A single tryptophan, near the end of the target chain, marks one edge of the site studied here on inositol 2-dehydrogenase/D-chiro-inositol 3-dehydrogenase from Novipirellula artificiosorum. The binder is a nanobody. All structures and binding outcomes below are predicted by a model rather than measured.

Target: MGDQANAPANDKITLATIGNGKMMGGSHLPHFVNMPEIQVVAVCDVDTNRRDEAKRIVDQAYGNGDCETYVDYHDILARDDIDAVAIGTPGHWHV

Starting nanobody: QVQLVESGGGLVQPGGSLRLSCAASGIDIRDSWYGWYRQAPGKQRELVARSLDDGSAVYADSVKGRFTISRDNDKSTVYLQMNSLKPEDTAVYYCNILGRIESTTILITSWGQGTQVTVSS

Predicted complex (target, then binder):
Amino acid sequence: MGDQANAPANDKITLATIGNGKMMGGSHLPHFVNMPEIQVVAVCDVDTNRRDEAKRIVDQAYGNGDCETYVDYHDILARDDIDAVAIGTPGHWHV
Amino acid sequence: QVQLVESGGGLVQPGGSLRLSCAASGIDIRDSWYGWYRQAPGKQRELVARSLDDGSAVYADSVKGRFTISRDNDKSTVYLQMNSLKPEDTAVYYCNILGRIESTTILITSWGQGTQVTVSS
């Protein structure tokens, strides 16, 4: 069963990442995209380089270009189709 | 099972006040991130207020000085105090909580079903 951005019979947990520093980009995000129960649909970072690299990791793992990028994490939280959020570094998201 | 039940909406005149409540069960709100969003007809859901880890809050520019987010840990309830209400505040208001279900970096988003706020004469 493939993709799940809505809730069909093959439900995956839709995930967005917020904060894509070294730990998130180097360990967590590659791990998430290899989990069959998770669909990473969005990545968020104020830093353009980290944001672009996070998108590249997801798109390459899925073989497409569908991952959306965000600068402001409130835009991720406003989406009603995201089931879970992974927080990369607490310091980046407290201000 | 996390459940969020919003209440406190209703019809109010411009300049009036309302206090929205979001009763949360199945989660310890002391360790959760919480916020209020709203959606007016034909518009995208937008941030109204959100707590930060340092105990402060972020507000949309359109509500700063008029709205205050807070919580009561003993009642497991999140609040939005809305003062000096304007017709443009008319929307369905949604409670949002990001809860940690285990010792993980993943937080589960939970939404209430919303409560209608209507500001008109």
């Amino acid at each position: 069963m493939g993709d799940q951005a809505n809730a069909p019979a093959n439900d995956k947990i839709t995930l967005a990442t917020i904060g894509n520093g070294k730990m998130m980009g180097g360990s967590h995000l590659p791990h998430f995209v290899n989990m069959p129960e998770i669909q990473v649909v969005a990545v968020c970072d104020v830093d353009t380089n980290r944001r672009d690299e996070a998108k590249r990791i997801v798109d390459q793992a899925y073989g497409n270009g569908d991952c959306e990028t965000y600068v402001d994490y409130h835009d991720i939280l406003a989406r009603d189709d995201i089931d879970a959020v992974a927080i990369g570094t607490p310091g980046h998201w407290h201000v | 099972q996390v459940q969020l039940v919003e209440s406190g909406g209703g019809l109010v005149q411009p300049g009036g006040s309302l206090r929205l409540s979001c009763a949360a069960s199945g989660i310890d709100i002391r360790d959760s991130w919480y916020g209020w969003y709203r959606q007016a007809p034909g518009k995208q859901r937008e941030l109204v207020a959100r707590s930060l880890d340092d105990g402060s809050a972020v507000y949309a520019d359109s509500v700063k000085g008029r709205f205050t987010i807070s919580r009561d840990n003993d009642k497991s309830t999140v609040y939005l105090q809305m003062n000096s209400l304007k017709p443009e505040d008319t929307a369905v208001y949604y409670c949002n909580i990001l809860g940690r279900i285990e010792s993980t970096t993943i937080l589960i988003t939970s939404w209430g079903q919303g409560t209608q706020v209507t500001v008109s004469s």

Numbering is sequential along each chain and follows no antibody scheme. At the start, the nanobody's CDR3 lies along the target from Asp83 to Ile87, pairing backbone with backbone as in a β-sheet. Its Trp33 and Asp53 meet that tryptophan, Trp93, or the neighboring His94, while framework and CDR2 residues cover the target helix bearing His74 and Leu77. Each mutant is made from the running best and compared with it.

## Mutant 1: I108L

With I108L in CDR3, computed binding goes down. The original isoleucine only grazes the target's Asp83 and Ala84, yet its isomer leaves the model unsure where the nanobody sits. Such light contacts do not explain the loss.

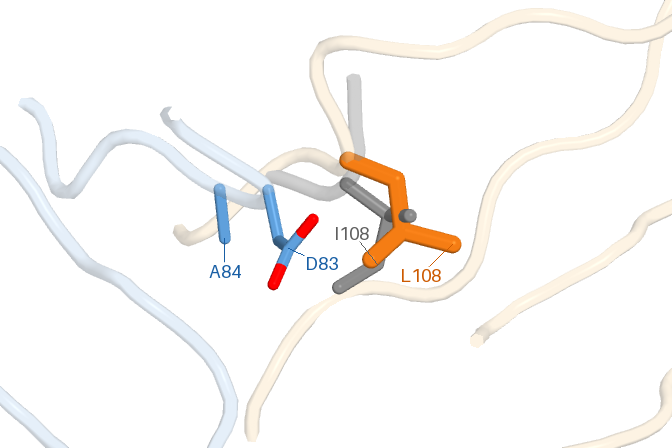
I108L beside Asp83 and Ala84, with the old side chain gray, the new one orange and target residues blue. Throughout, dashed lines are the polar contacts of just the one model drawn; the text counts only contacts that most of the models share.

## Mutant 2: D53Y, T105E, L107A

Combining D53Y, T105E and L107A sends computed binding sharply down. Originally, Asp53 hydrogen-bonds to the target's His94, Thr105 pairs with the backbone of Ile87, and Leu107 pairs with Val85 while packing on Ile87. The mutant has no reliable pose, and no single swap can be blamed.

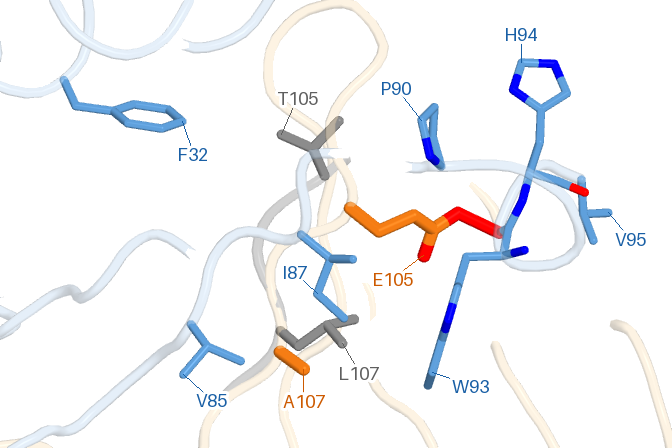
T105E and L107A among target residues including Val85, Ile87, Trp93 and His94.

## Mutant 3: L107I

L107I alone brings a steep drop in computed binding, and the placement becomes uncertain. Isoleucine is as hydrophobic as leucine but branches closer to the backbone, which may suit the space beside the target's Ile87 poorly.

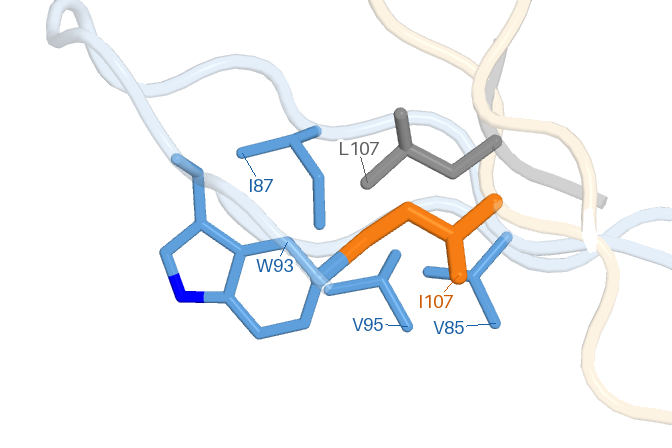
L107I with the target's Val85, Ile87, Trp93 and Val95.

## Mutant 4: L107R

Computed binding goes down with L107R, and no dependable pose emerges. Arginine puts a charge where leucine lay against the target's Ile87, probably a poor match for that hydrocarbon surface.

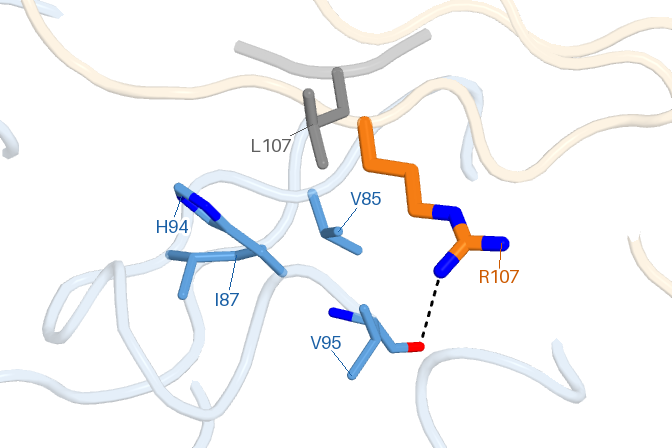
L107R with the target's Val85, Ile87, His94 and Val95.

## Mutant 5: I108R

I108R leaves computed binding about level. Like isoleucine, arginine only brushes the target's Asp83 and Ala84, and it forms no salt bridge with the aspartate. The starting design remains the running best.

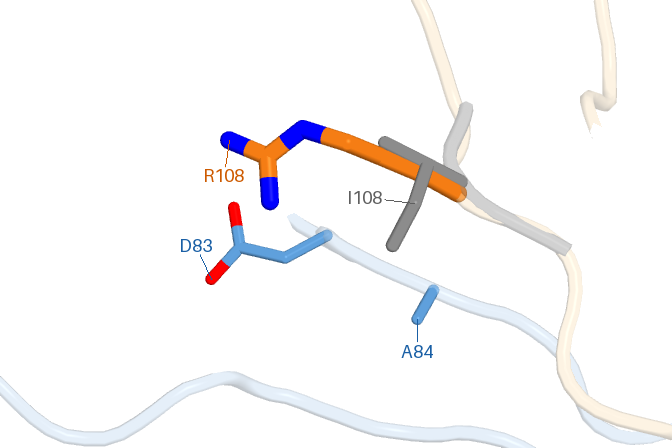
I108R beside the target's Asp83 and Ala84.

## Mutant 6: L107Y

With L107Y, computed binding goes up. Tyrosine keeps the backbone hydrogen bond to the target's Val85 and the packing on Ile87, and the nanobody's Leu98 now also rests on Val85. The broad ring may help CDR3 settle against the strand. This mutant becomes the running best.

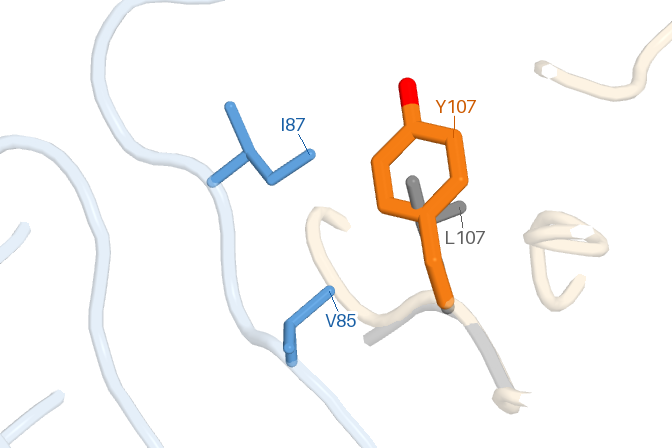
L107Y against the target's Val85 and Ile87.

## Mutant 7: I108A

Computed binding falls a long way with I108A, and the model cannot place the nanobody with confidence. The lost side chain hardly meets the target's Asp83 and Ala84, so its role may be to support the loop. That remains a guess, since arginine serves here and leucine does not.

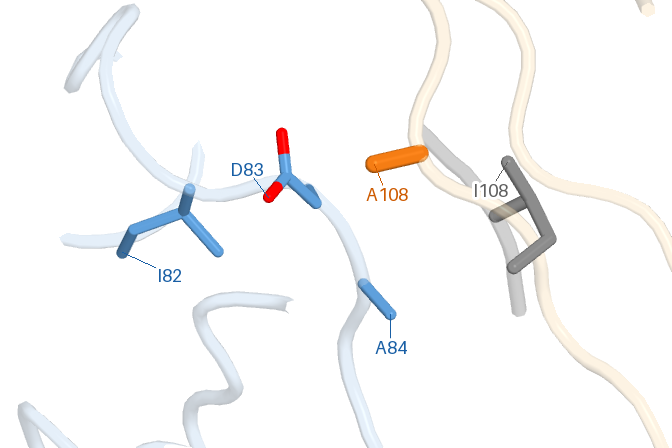
I108A laid onto the earlier design's pose, beside the target's Ile82, Asp83 and Ala84.

## Mutant 8: Y107H

Y107H drives computed binding far down. Tyrosine's contacts with the target's Val85 and Ile87 give way to an unresolved pose. Histidine is also aromatic, but its smaller, more polar ring probably covers Ile87 less well.

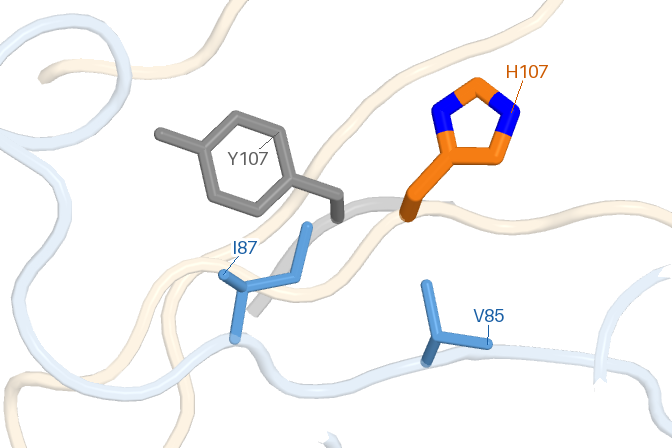
Y107H with the target's Val85 and Ile87.

## Mutant 9: L52T

Computed binding holds steady with L52T in CDR2. Leucine's packing on the target's His94 is replaced by a faint touch on Trp93, which the nanobody's Asp53 now packs against. These changes may offset each other, and the swap is not kept.

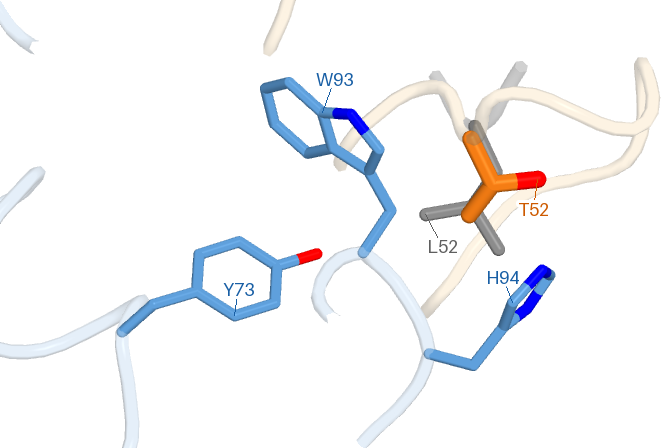
L52T near the target's Tyr73, Trp93 and His94.

## Mutant 10: T109S

T109S in CDR3 raises computed binding. Threonine hydrogen-bonds to the backbone of the target's Ile82 and Asp83 and packs on Asp83 and Ala84, whereas serine keeps only the backbone pairing with Asp83. Meanwhile the nanobody's Arg45 regains its packing on Asp80. Losing a methyl group may ease the fit, though the shorter reach of contacts gives no clear explanation. Ser109 joins the running best.

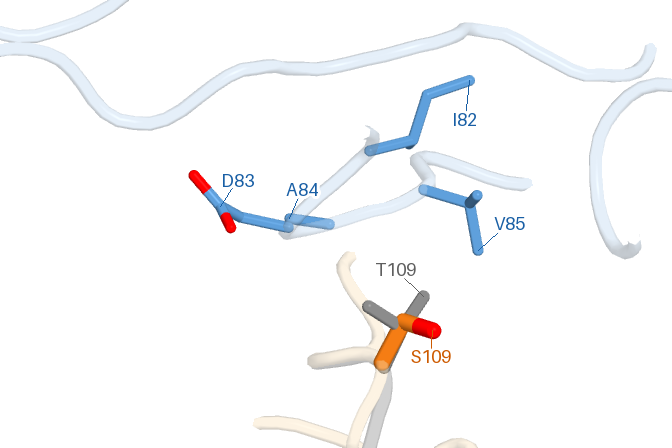
T109S alongside the target's Ile82 to Val85.

## Mutant 11: G99Q, T105N, I106V

Together, G99Q, T105N and I106V in CDR3 lift computed binding. Asn105 keeps the backbone pairing with the target's Ile87, adds a side-chain hydrogen bond to that backbone and packs on the residue. Val106 meets both Phe32 and Ala86, where isoleucine in the running best meets only Phe32. Position 99 has no lasting target contact before or after. The credit cannot be divided, and all three swaps carry forward.

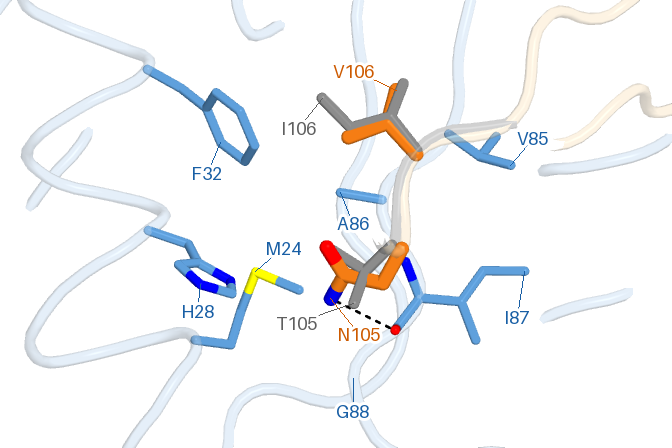
T105N and I106V among target residues including Phe32, Ala86 and Ile87.

## Mutant 12: Y107D

Computed binding goes down with Y107D. Aspartate retains the backbone hydrogen bond to the target's Val85 but loses the packing on Ile87. This suggests that the side chain's cover of Ile87 adds something the backbone bond cannot supply.

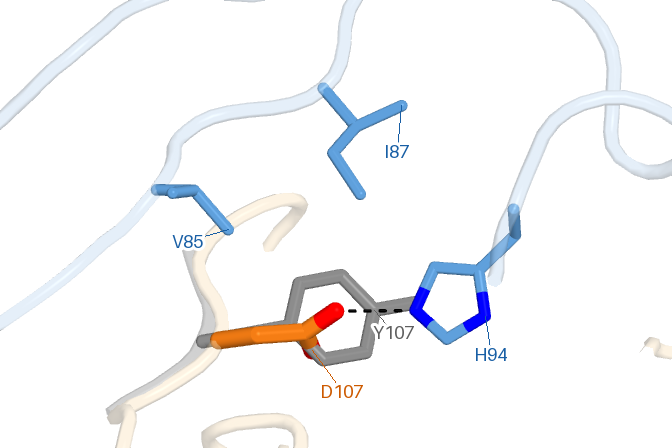
Y107D with the target's Val85, Ile87 and His94.

## Mutant 13: L52V

L52V makes little difference to computed binding. Leu52 now has no persistent target contact, and valine only skims the target's Tyr73 and Trp93. The nanobody's Asp53 again gains packing on Trp93, with no evident benefit, so leucine stays.

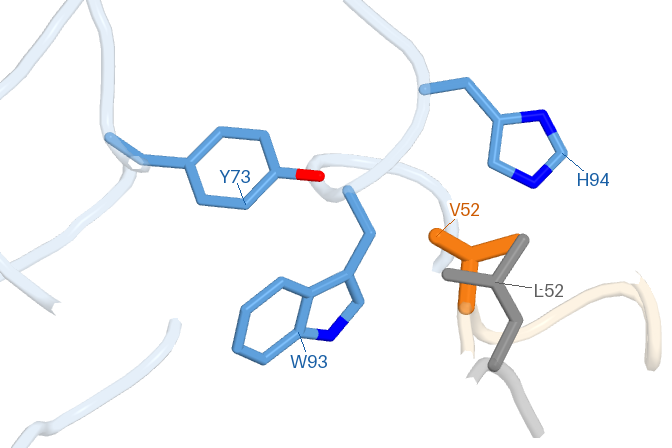
L52V near the target's Tyr73, Trp93 and His94.

## Mutant 14: R50K, V106F

Pairing R50K with V106F lowers computed binding. Arg50 in CDR2 packs on the target's Leu77, while lysine only grazes Tyr73, His74 and Leu77. Phe106 meets Phe32 and Ala86 as valine does, but the adjacent Asn105 loses its packing on Ile87. Either weaker cover of the helix or crowding at the strand could be responsible.

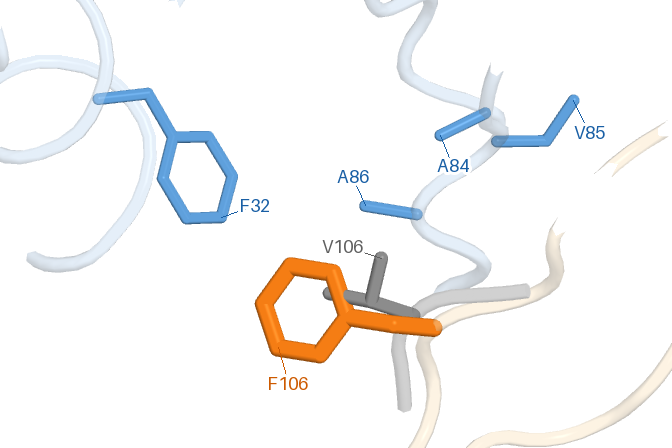
V106F with the target's Phe32, Ala84, Val85 and Ala86.

## Mutant 15: L52F

With L52F, computed binding is essentially unchanged. Even this larger ring makes only glancing contact with the target's Tyr73, so position 52 appears to lie at a tolerant rim of the interface. The swap is set aside.

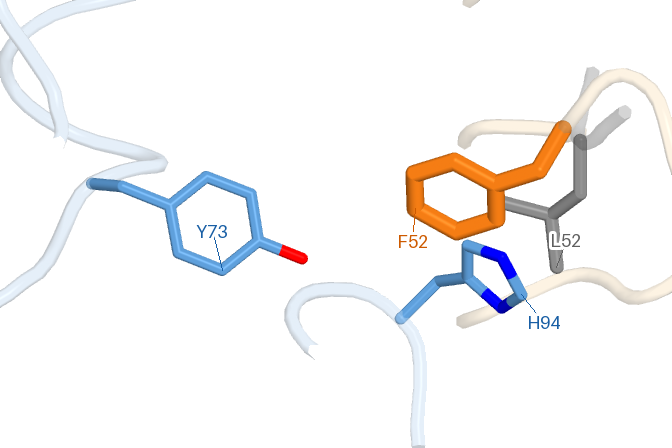
L52F near the target's Tyr73 and His94.

## Mutant 16: Y107F, S109R

Y107F with S109R takes computed binding down. Phe107 keeps tyrosine's contacts, and Arg109 adds hydrogen bonds to the backbone of the target's Leu77, Arg79 and Ile82. However, the pose shifts. The nanobody's Trp33 gains packing on Leu77 and its Tyr37 trades packing there for hydrogen bonds, while Arg45 and Leu47 lose their hold on the target's Asp80 and His74. The long arginine may displace the framework, but the missing tyrosine hydroxyl could also matter.

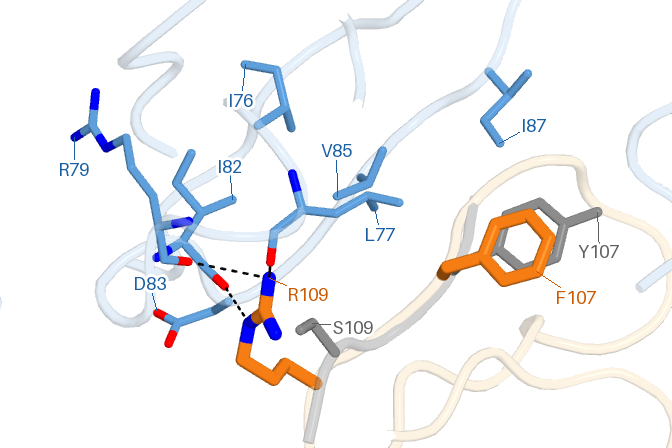
S109R and Y107F among target residues including Leu77, Arg79, Ile82, Asp83 and Ile87.

## Mutant 17: L52G, V106M

Computed binding drops when L52G and V106M are combined. Neither leucine nor glycine at 52 holds a target contact, and methionine meets the same target residues as valine, Phe32 and Ala86. The contacts leave this result unexplained, though both swaps add flexibility.

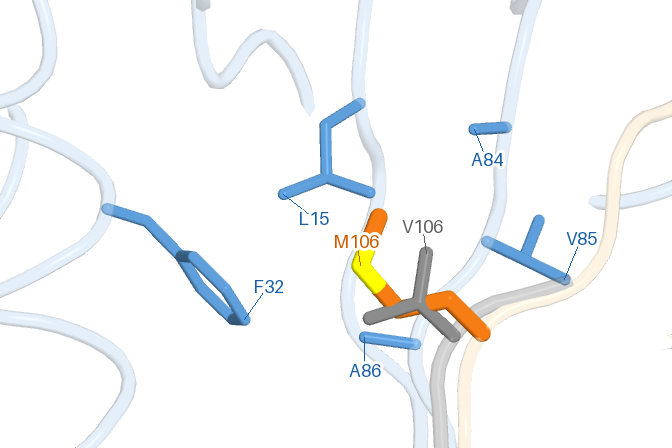
V106M among target residues including Phe32 and Ala86.

## Mutant 18: R50L, V58N

R50L and V58N in CDR2 move computed binding up. Leu50 packs on the target's Tyr73 as well as Leu77, the only residue arginine packs on. Asn58 hydrogen-bonds to Tyr73, where valine merely brushes His74. The nanobody's Trp33 also gains Leu77, although Asn105 loses its packing on Ile87. A hydrophobic side chain beside a polar partner plausibly suits the tyrosine's ring and hydroxyl, but neither swap is tested alone. Both are kept.

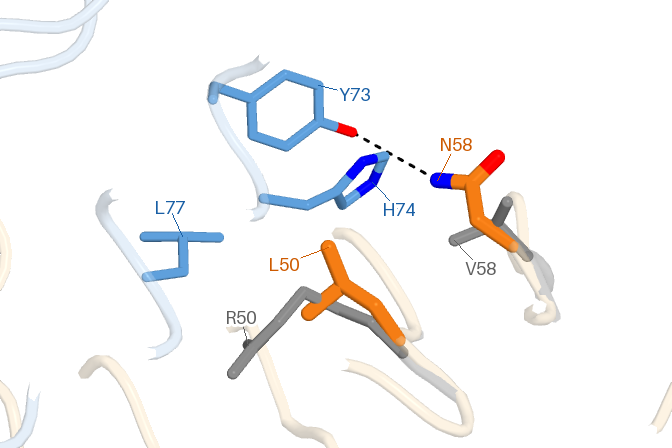
R50L and V58N against the target's Tyr73, His74 and Leu77.

## What the target wants

The best design overall is mutant 18, carrying R50L, V58N, G99Q, T105N, I106V, L107Y and T109S. Its computed binding is far above that of the start, and its interface is predicted with confidence.

Final nanobody: QVQLVESGGGLVQPGGSLRLSCAASGIDIRDSWYGWYRQAPGKQRELVALSLDDGSANYADSVKGRFTISRDNDKSTVYLQMNSLKPEDTAVYYCNILQRIESTNVYISSWGQGTQVTVSS

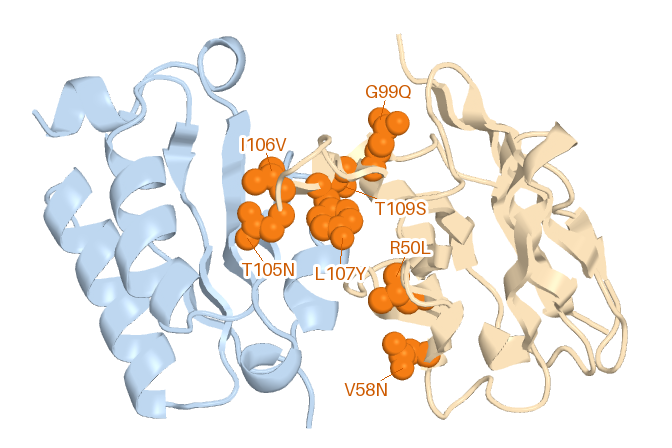
The final complex, with the target pale blue, the nanobody pale orange and side chains that differ from the start as orange spheres.

The predictions favor a CDR3 whose positions 105, 107 and 109 pair with the backbone of the target's Ile87, Val85 and Asp83. Tyrosine does best at 107, lying over Ile87, and little serine does best at 109. Asn105 offers an extra hydrogen bond and Val106 a compact contact with Phe32, though they are favored only as part of a group.

On the target's helix, the predictions favor hydrophobic cover of Tyr73 and Leu77 by the nanobody's Leu50 and Trp33, with Asn58 as a polar partner for Tyr73. The nanobody's Tyr37, Leu47, Leu98 and Trp111 extend the packing, and its Arg45 forms a salt bridge with the target's Asp80. Position 52, near the target's Trp93, accepts threonine, valine or phenylalanine.

The predictions argue against charged residues, histidine or isoleucine at 107, and against alanine or leucine at 108, despite how little that position touches the target. Larger side chains at 106 and 109 also call for caution, since they appear only in double mutants whose computed binding goes down.